Student: The target is the bifunctional (p)ppGpp synthetase/guanosine-3',5'-bis(diphosphate) 3'-pyrophosphohydrolase from the TACK group.

Target sequence: MELVKNAELFAKAKHSGQYRKDSNAPYSKHLDDVVNRLKSLGVIDQEILSAGWLHDIIEETDTNFDDLYEQFGNRIAVIVSSLSKNKTLPRKKREKEYSIQLREASFDAKLIKLCDISANLSDLKNYETSKSKKIRQAKQKRHYLTIIKTDLTNSNYPKIATLLETINQILKRYGLKSVSLQPELR

Starting minibinder: MGKEGREKMEELIKEFQKDLYAIRKSYIKQAKKKGGVNKKIFLLHMQRQAKLDLEFKKELEKAGGDIEKMKKLLPKYAEKAYEAYLEALKKQ

This is the structural model for those sequences.
């Protein structure tokens, strides 16, 4: 069975019965949206696409690093772990450590995070919650985008610029400053 | 690259992966002696291993089927992996 299909099936089984809080859509819909965004950017690497399916599995299920390592190998396990918050920490410390973790993450992990940010921001209009909560979510996603953007400016994926324009349009609707994807030349 | 070159490359890739797996086990054992595995340091260590594995594969491809060049890459990368392990263990 193909690697990406194995990852899809594994993720769907582990997320079974889980739903997106404000939409009642199965959690697998979000995973599919992220993987489709990766494909739209031109990603064909089977391990990156597999990690896209698995990217929330440590954070949202009882699956751990060792489970992923044994099932999918070190590269996928590392990418997914790089995208997972340490839930044993209080929220403030958890977010601080996650920001550092994202900064240290591979390009592959940051590419998946970009697609995750895009998918989550695109969903915000469908959330049945207050505007202030939506702004708080958009601020969080903007923060993550500023962390990962440096590595995204020097990539083999020219469509990242187009995706960023879409993200910045959403940020503007919530009163937030755009994030520039300018190359950092040294 | 001919058939023999590809077969040797696959053999060396498997050997390096065995080295990395052994290092992972040793790291966990040593970290437990120091009071437990620090999740942040462990993740950085495994990220370093993933980078070395990819570099090793790229260098094998660049050798273009030259068996002697490919064989020399394994001990070079085993040394890099061991040094990375020692650095990670110091931070535990």
């Amino acid at each position: 069975m193909e690697l990406v299909k194995n990852a899809e099936l594994f993720a769907k089984a582990k997320h079974s019965g889980q739903y997106r809080k404000d939409s009642n859509a199965p959690y697998s819909k979000h995973l599919d949206d992220v993987v489709n965004r990766l494909k739209s950017l031109g990603v064909i690497d089977q391990e990156i696409l597999s990690a896209g399916w698995l990217h929330d599995i440590i954070e949202e299920t009882d699956t751990n690093f060792d489970d992923l390592y044994e099932q999918f190998g070190n590269r996928i396990a590392v990418i997914v772990s790089s995208l997972s918050k340490n839930k044993t920490l209080p929220r403030k410390k958890r977010e601080k450590e996650y920001s550092i973790q994202l900064r240290e993450a591979s390009f592959d992990a940051k590419l998946i995070k970009l697609c995750d940010i895009s998918a989550n921001l695109s969903d915000l209009k469908n959330y049945e919650t207050s505007k202030s909560k939506k702004i708080r979510q958009a601020k969080q996603k903007r923060h993550y985008l500023t962390i990962i953007k440096t590595d995204l400016t020097n990539s083999n994926y020219p469509k990242i610029a187009t995706l960023l324009e879409t993200i910045n349009q959403i940020l503007k609707r919530y009163g937030l400053k755009s994030v520039s994807l300018q190359p950092e030349l040294r | 690259m001919g058939k023999e070159g590809r077969e040797k490359m696959e053999e060396l890739i498997k050997e390096f992966q065995k080295d990395l797996y052994a290092i992972r086990k040793s790291y966990i054992k040593q970290a437990k002696k120091k009071g437990g595995v620090n999740k942040k340091i462990f993740l950085l260590h495994m990220q370093r291993q993933a980078k070395l594995d990819l570099e090793f594969k790229k260098e094998l491809e660049k050798a273009g089927g030259d068996i002697e060049k490919m064989k020399k890459l394994l001990p070079k990368y085993a040394e890099k992996a061991y040094e990375a392990y020692l650095e990670a263990l110091k931070k535990q």

Tutor: Every structure and binding outcome here is predicted rather than measured.

Student: The first round combines R24Y, F42W and Q47H. On binder helix 1, R24 forms a salt bridge with target D66 and touches Y69. On helix 2, F42 meets target F65, while Q47 touches target V78 and hydrogen-bonds to S82. Does this variant enhance binding?

Tutor: No, it is predicted to reduce binding, so the start remains the running best. No reliable bound arrangement emerges, and no single substitution can be blamed.

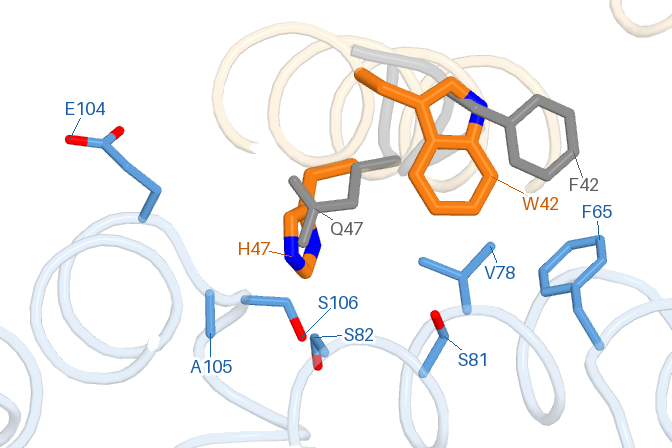
Q47H and F42W near target F65, V78 and S82, with old side chains gray, new ones orange and target residues blue. These views use one predicted model apiece and draw its polar contacts as dashes; the text follows the consensus of the predictions, so the two can differ.

Student: Binder K40, on helix 2, only grazes target I100. Suppose K40V were present. Would this become a poorer binder?

Tutor: No, a better one in the prediction, and K40V is carried forward. The valine rests against target I100 and Q101, probably suiting that patch better than a flexible lysine. Binder K39 also gains contacts with target S84 and E97, although binder Q47 loses its hydrogen bond to S82.

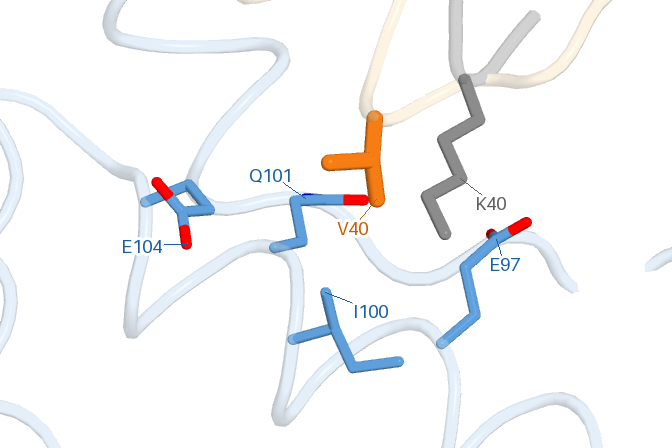
K40V near target I100 and Q101.

Student: Binder K39 now contacts target S84, E97 and Q101, V40 meets target I100 and Q101, and Q47 reaches target V78 and the S106 backbone. How would you describe the impact of K39R, V40R and Q47F together?

Tutor: Negative, the predictions suggest, so none is kept. The arginines form salt bridges, R39 with target E97 and R40 with target E104. The phenylalanine touches target S106 but cannot hydrogen-bond through its side chain. That loss may outweigh the new charge pairs, though this round doesn't isolate it.

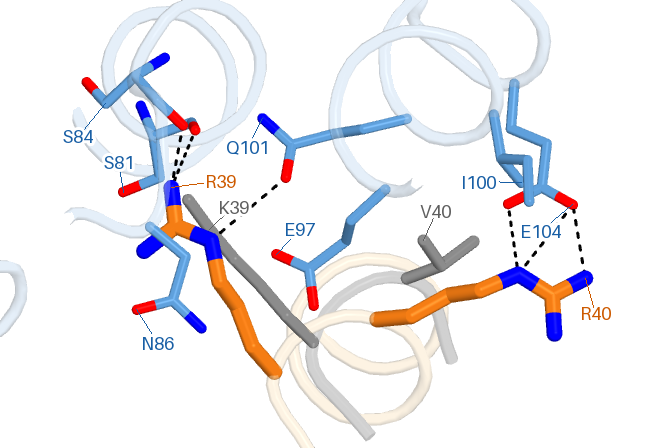
K39R and V40R near target S84, E97, Q101 and E104.

Student: Binder L43, on helix 2, lies against target S81 and Q101. Does the L43K variant bind more tightly than the running best?

Tutor: No, it is expected to bind far less tightly, and leucine stays. The variant has no dependable placement on the target. A likely reason is the cost of burying a charge where a nonpolar side chain fits.

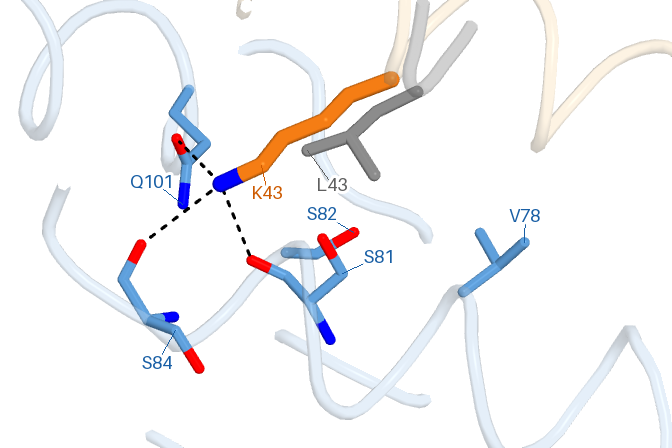
L43K near target V78, S81 and Q101.

Student: Binder R24 pairs with target D66 and leans on F65 and Y69. Does R24Y alone enhance binding?

Tutor: Yes, it greatly enhances predicted binding and joins the running best. The tyrosine lies against target F65, D66 and Y69 and hydrogen-bonds to D66. Its ring probably suits the aromatic patch while its hydroxyl satisfies the acid. Nearby, binder Y21 gains a hydrogen bond to target E70, and binder K25 a salt bridge to D66. The first round's loss therefore probably involves F42W or Q47H, though the background differs.

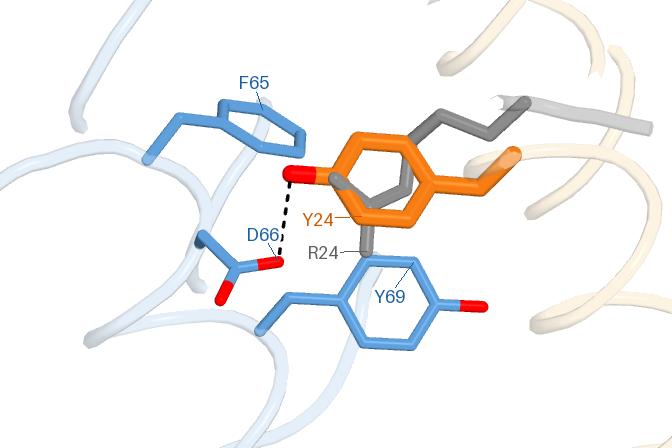
R24Y near target F65, D66 and Y69.

Student: Binder K39 touches target E97 and hydrogen-bonds to Q101 and the S84 backbone. Suppose K39R were present. Would the binder be poorer?

Tutor: No, it is modelled as about as good as before, so lysine stays. Arginine adds a salt bridge with target E97 and reaches N86 and the S81 backbone, but these extra contacts bring no evident benefit.

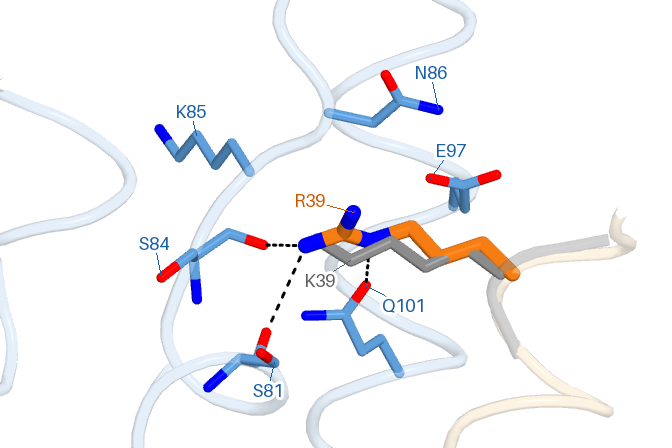
K39R near target S81, S84, N86 and E97.

Student: Binder K39 sits by target E97, V40 by target I100 and Q101, and Q47 hydrogen-bonds to the target backbone at E104 and S106. How would you describe the impact of K39E, V40K and Q47E?

Tutor: Strongly negative, by prediction, and the running best stands. Binder K40 pairs with target E104, but E39 merely brushes target N86, and binder E47 keeps only its contact with target V78. The new glutamates are plausibly repelled by this acidic region. V40K also undoes an earlier gain, so the blame may be shared.

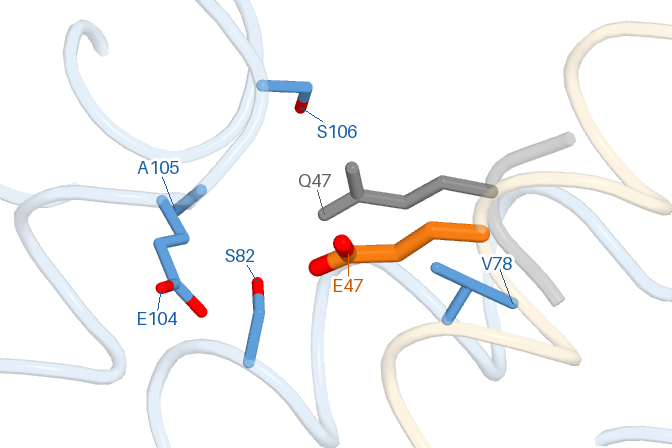
Q47E near target V78, E104 and S106.

Student: Binder K62, further along helix 2, has no lasting contact with the target. Does the K62E variant bind more tightly than the running best?

Tutor: No, about as tightly in the model, so it is not adopted. The glutamate makes no stable contact either, which probably explains why reversing the charge matters little.

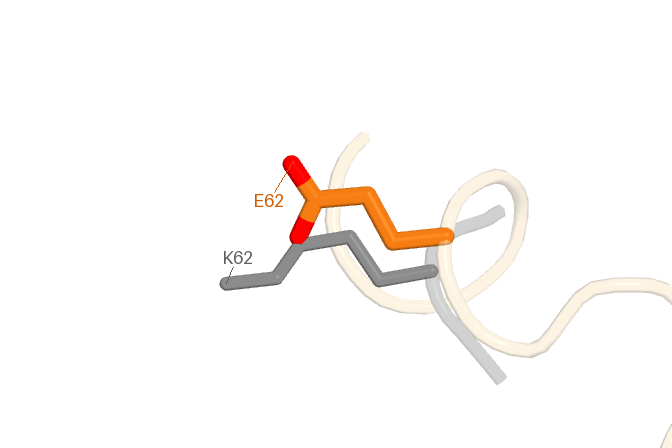
K62E, with no target residue close enough to be drawn.

Student: This round combines K39R, V40R and K51E on helix 2. Binder K39 contacts target S84, E97 and Q101, V40 meets target I100 and Q101, and K51 has no regular partner. Does the variant enhance binding?

Tutor: Yes, it enhances computed binding, and all three are carried forward. R39 forms a salt bridge with target E97 and R40 with target E104, while binder E51 stays unengaged. Since K39R alone changes little, the R40 pairing is a plausible source of the gain, but an indirect effect of K51E is possible. The same arginines lose alongside Q47F, which casts further suspicion on that substitution.

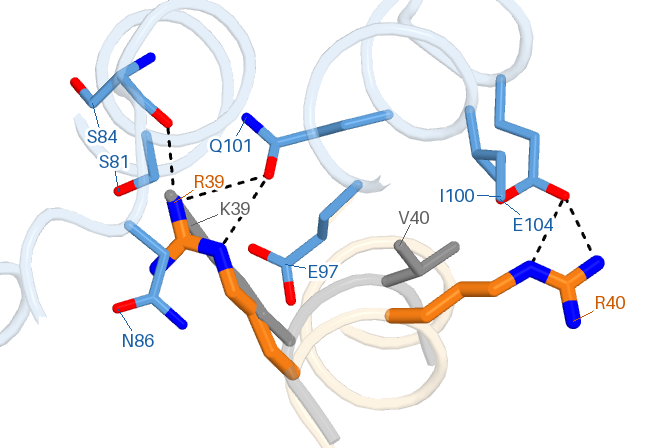
K39R and V40R near target N86, E97, I100 and E104.

Student: Binder Y21, on helix 1, rests on target Y69 and E70 and hydrogen-bonds to the latter. With Y21S, would this become a poorer binder?

Tutor: No, it is predicted to be about as good, and the running best is unchanged. Serine only skims target Y69, and binder K25 loses its salt bridge to target D66. Those interactions seem dispensable.

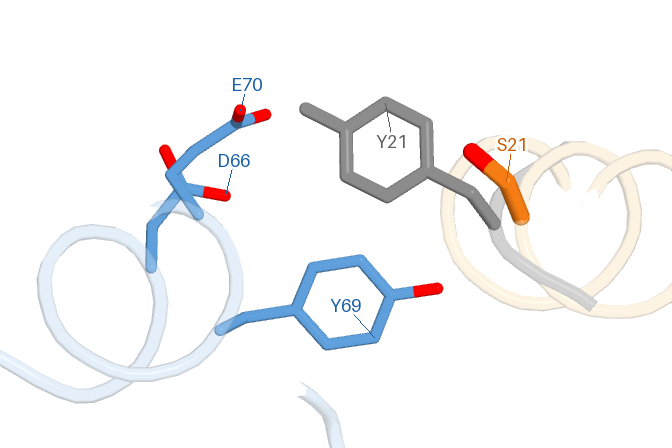
Y21S near target D66, Y69 and E70.

Student: Binder R39 pairs with target E97 and contacts S84, N86 and Q101. What is the impact of going back with R39K?

Tutor: Negligible, going by the prediction, so arginine stays. Lysine keeps the hydrogen bonds to target S84 and Q101 without the salt bridge. This suggests that the three-substitution gain owes more to V40R or K51E.

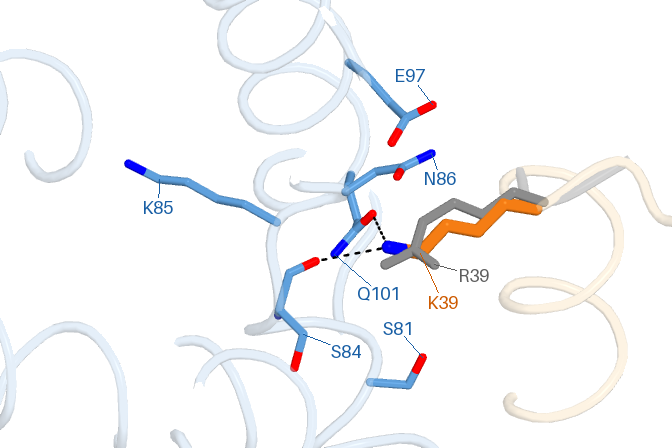
R39K near target S84, N86, E97 and Q101.

Student: Binder Y24 contacts target F65, D66 and Y69, F42 meets target F65, and Q47 bonds to the target backbone at E104 and S106. Does a variant with Y24M, F42Y and Q47Y bind more tightly than the running best?

Tutor: No, far less tightly as computed, and it is dropped. With no trustworthy complex, the cause is uncertain. Removing the favorable ring at 24 and crowding the target backbone at binder position 47 are both candidates.

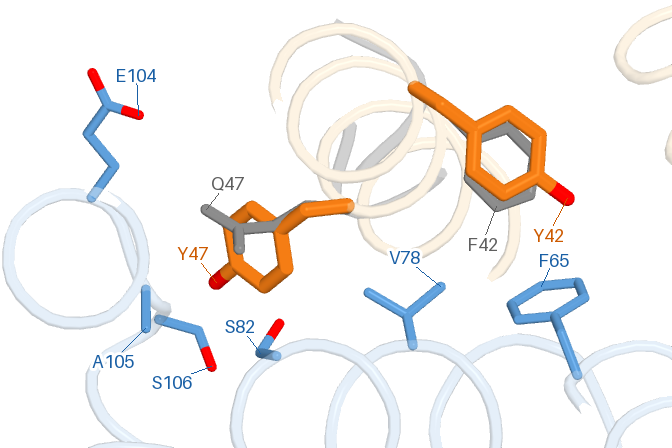
Q47Y and F42Y near target F65, V78, E104 and S106.

Student: On binder helix 2, L43 touches target S81 and Q101, L44 target E104, and A50 target R75. Do L43R, L44A and A50L together enhance binding?

Tutor: No, they sharply reduce predicted binding and are not kept. R43 hydrogen-bonds to target Q101 and pairs with E104, A44 loses touch with the target, and L50 meets target R75 and V78. Binder M46 loses its backbone hydrogen bond to target N74, and binder L54 leaves R75. As with L43K, a charge at 43 may be costly, but the other substitutions could contribute.

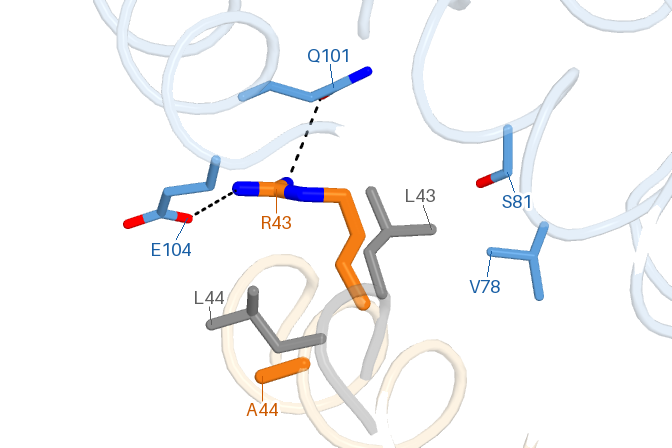
L43R and L44A near target S81, Q101 and E104.

Student: Binder R40 pairs with target E104, L43 meets target S81 and Q101, and Q47 bonds to the target backbone. Suppose R40E, L43F and Q47L were present. Would the binder be poorer?

Tutor: Yes, a much poorer one is expected, so the running best holds. No convincing bound structure appears. Chemistry suggests several problems: an acid facing target E104, a bulky ring in the leucine's place, and no amide at 47 for hydrogen bonding.

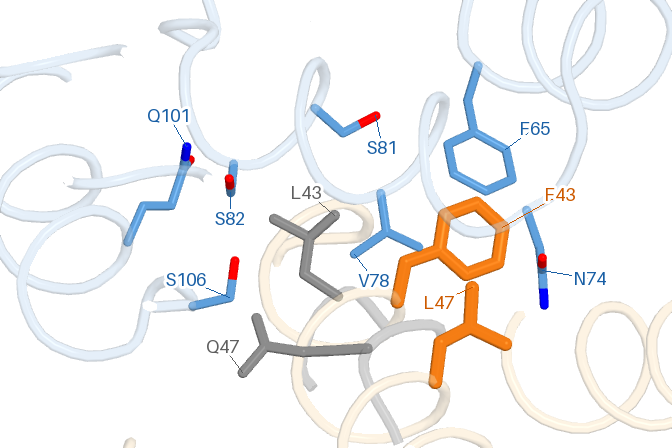
Q47L and L43F near target V78, S81, Q101 and S106.

Student: Binder L20, on helix 1, brushes target Y69, while binder A50 and L54, on helix 2, touch target R75. How would you describe the impact of L20F, A50Y and L54M?

Tutor: Very negative in the model, so none is retained. F20 just grazes target Y69 and N74, Y50 still touches target R75, and M54 loses its hold. Tyrosine may be too large at 50, but the contacts don't readily explain so big a drop.

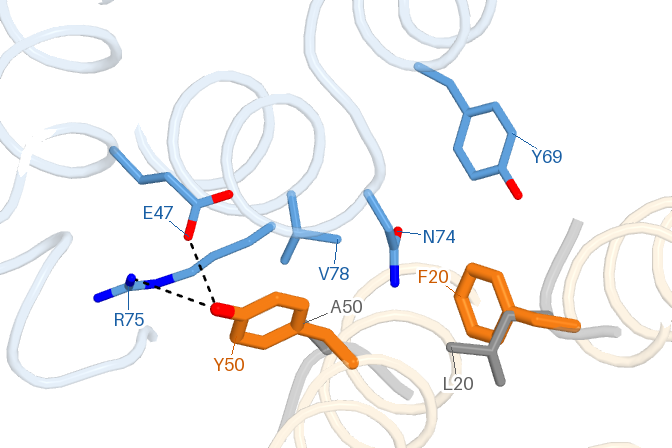
A50Y and L20F near target Y69, N74 and R75.

Student: Binder A50 sits against target R75. Does the A50S variant bind more tightly than the running best?

Tutor: No, about as tightly by prediction, and alanine stays. Serine keeps the same contact, probably because it is nearly as small.

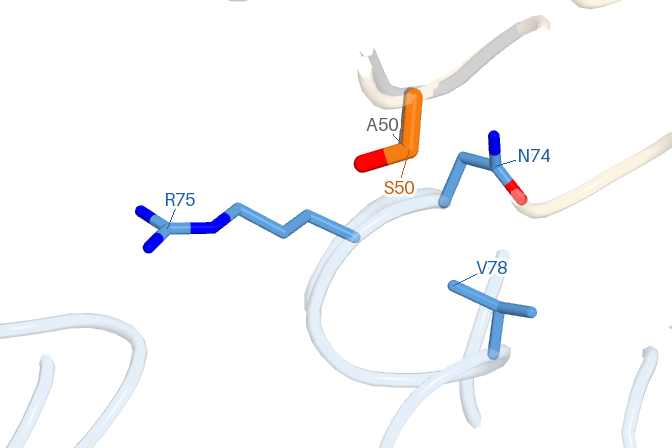
A50S near target N74, R75 and V78.

Student: Binder M46, on helix 2, nestles among target F65, Y69 and V78, with a backbone hydrogen bond to N74. Does M46L enhance binding?

Tutor: No, predicted binding is essentially unaltered, so methionine stays. Leucine retains target F65 and V78. Binder Y21, Y24 and F42 lose some contact, while binder Q17 gains hydrogen bonds to target Y69 and N74, and binder L20 meets N74. These shifts may cancel out.

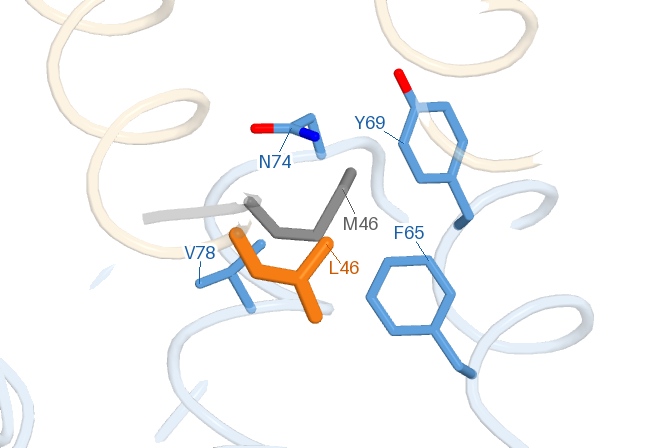
M46L near target F65, Y69, N74 and V78.

Student: Which design is best overall?

Tutor: The one carrying R24Y, K39R, K40R and K51E relative to the start. It is predicted to bind far better than the start, with a confidently modelled interface.

Its sequence: MGKEGREKMEELIKEFQKDLYAIYKSYIKQAKKKGGVNRRIFLLHMQRQAELDLEFKKELEKAGGDIEKMKKLLPKYAEKAYEAYLEALKKQ

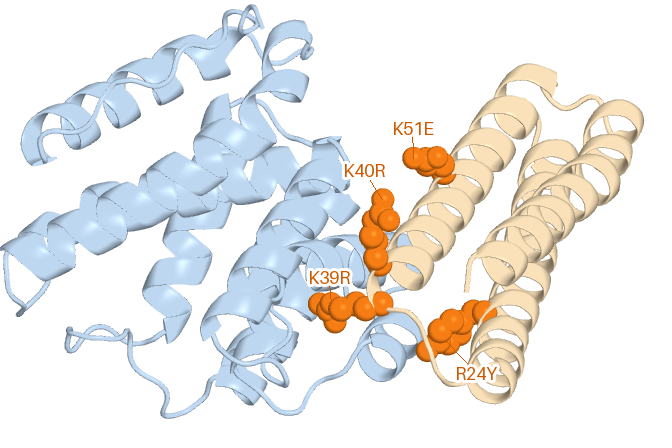
The whole final complex, with the target pale blue, the binder pale orange and side chains that differ from the start as orange spheres.

Student: What does this target want from a binder?

Tutor: The predictions favor tyrosine at binder position 24, against target F65, Y69 and D66, and leucine at 43, against target S81 and Q101. Single substitutions support both.

Facing the target's stretch from E97 to E104, they favor lysine or arginine at binder position 39. At 40, valine beats lysine, and arginine appears in the best design, though it is never tested alone. Glutamine at 47 seems worth keeping for its hydrogen bonds to the target backbone: every variant replacing it fares worse, always alongside other changes. Similarly indirect evidence supports phenylalanine at 42.

Binder position 46 accepts methionine or leucine, 50 accepts small alanine or serine, and 21 and 62 tolerate the changes tried. The predictions disfavor a positive charge at 43 and, less certainly, acids at 39, 40 or 47 and bulky side chains at 47 or 50.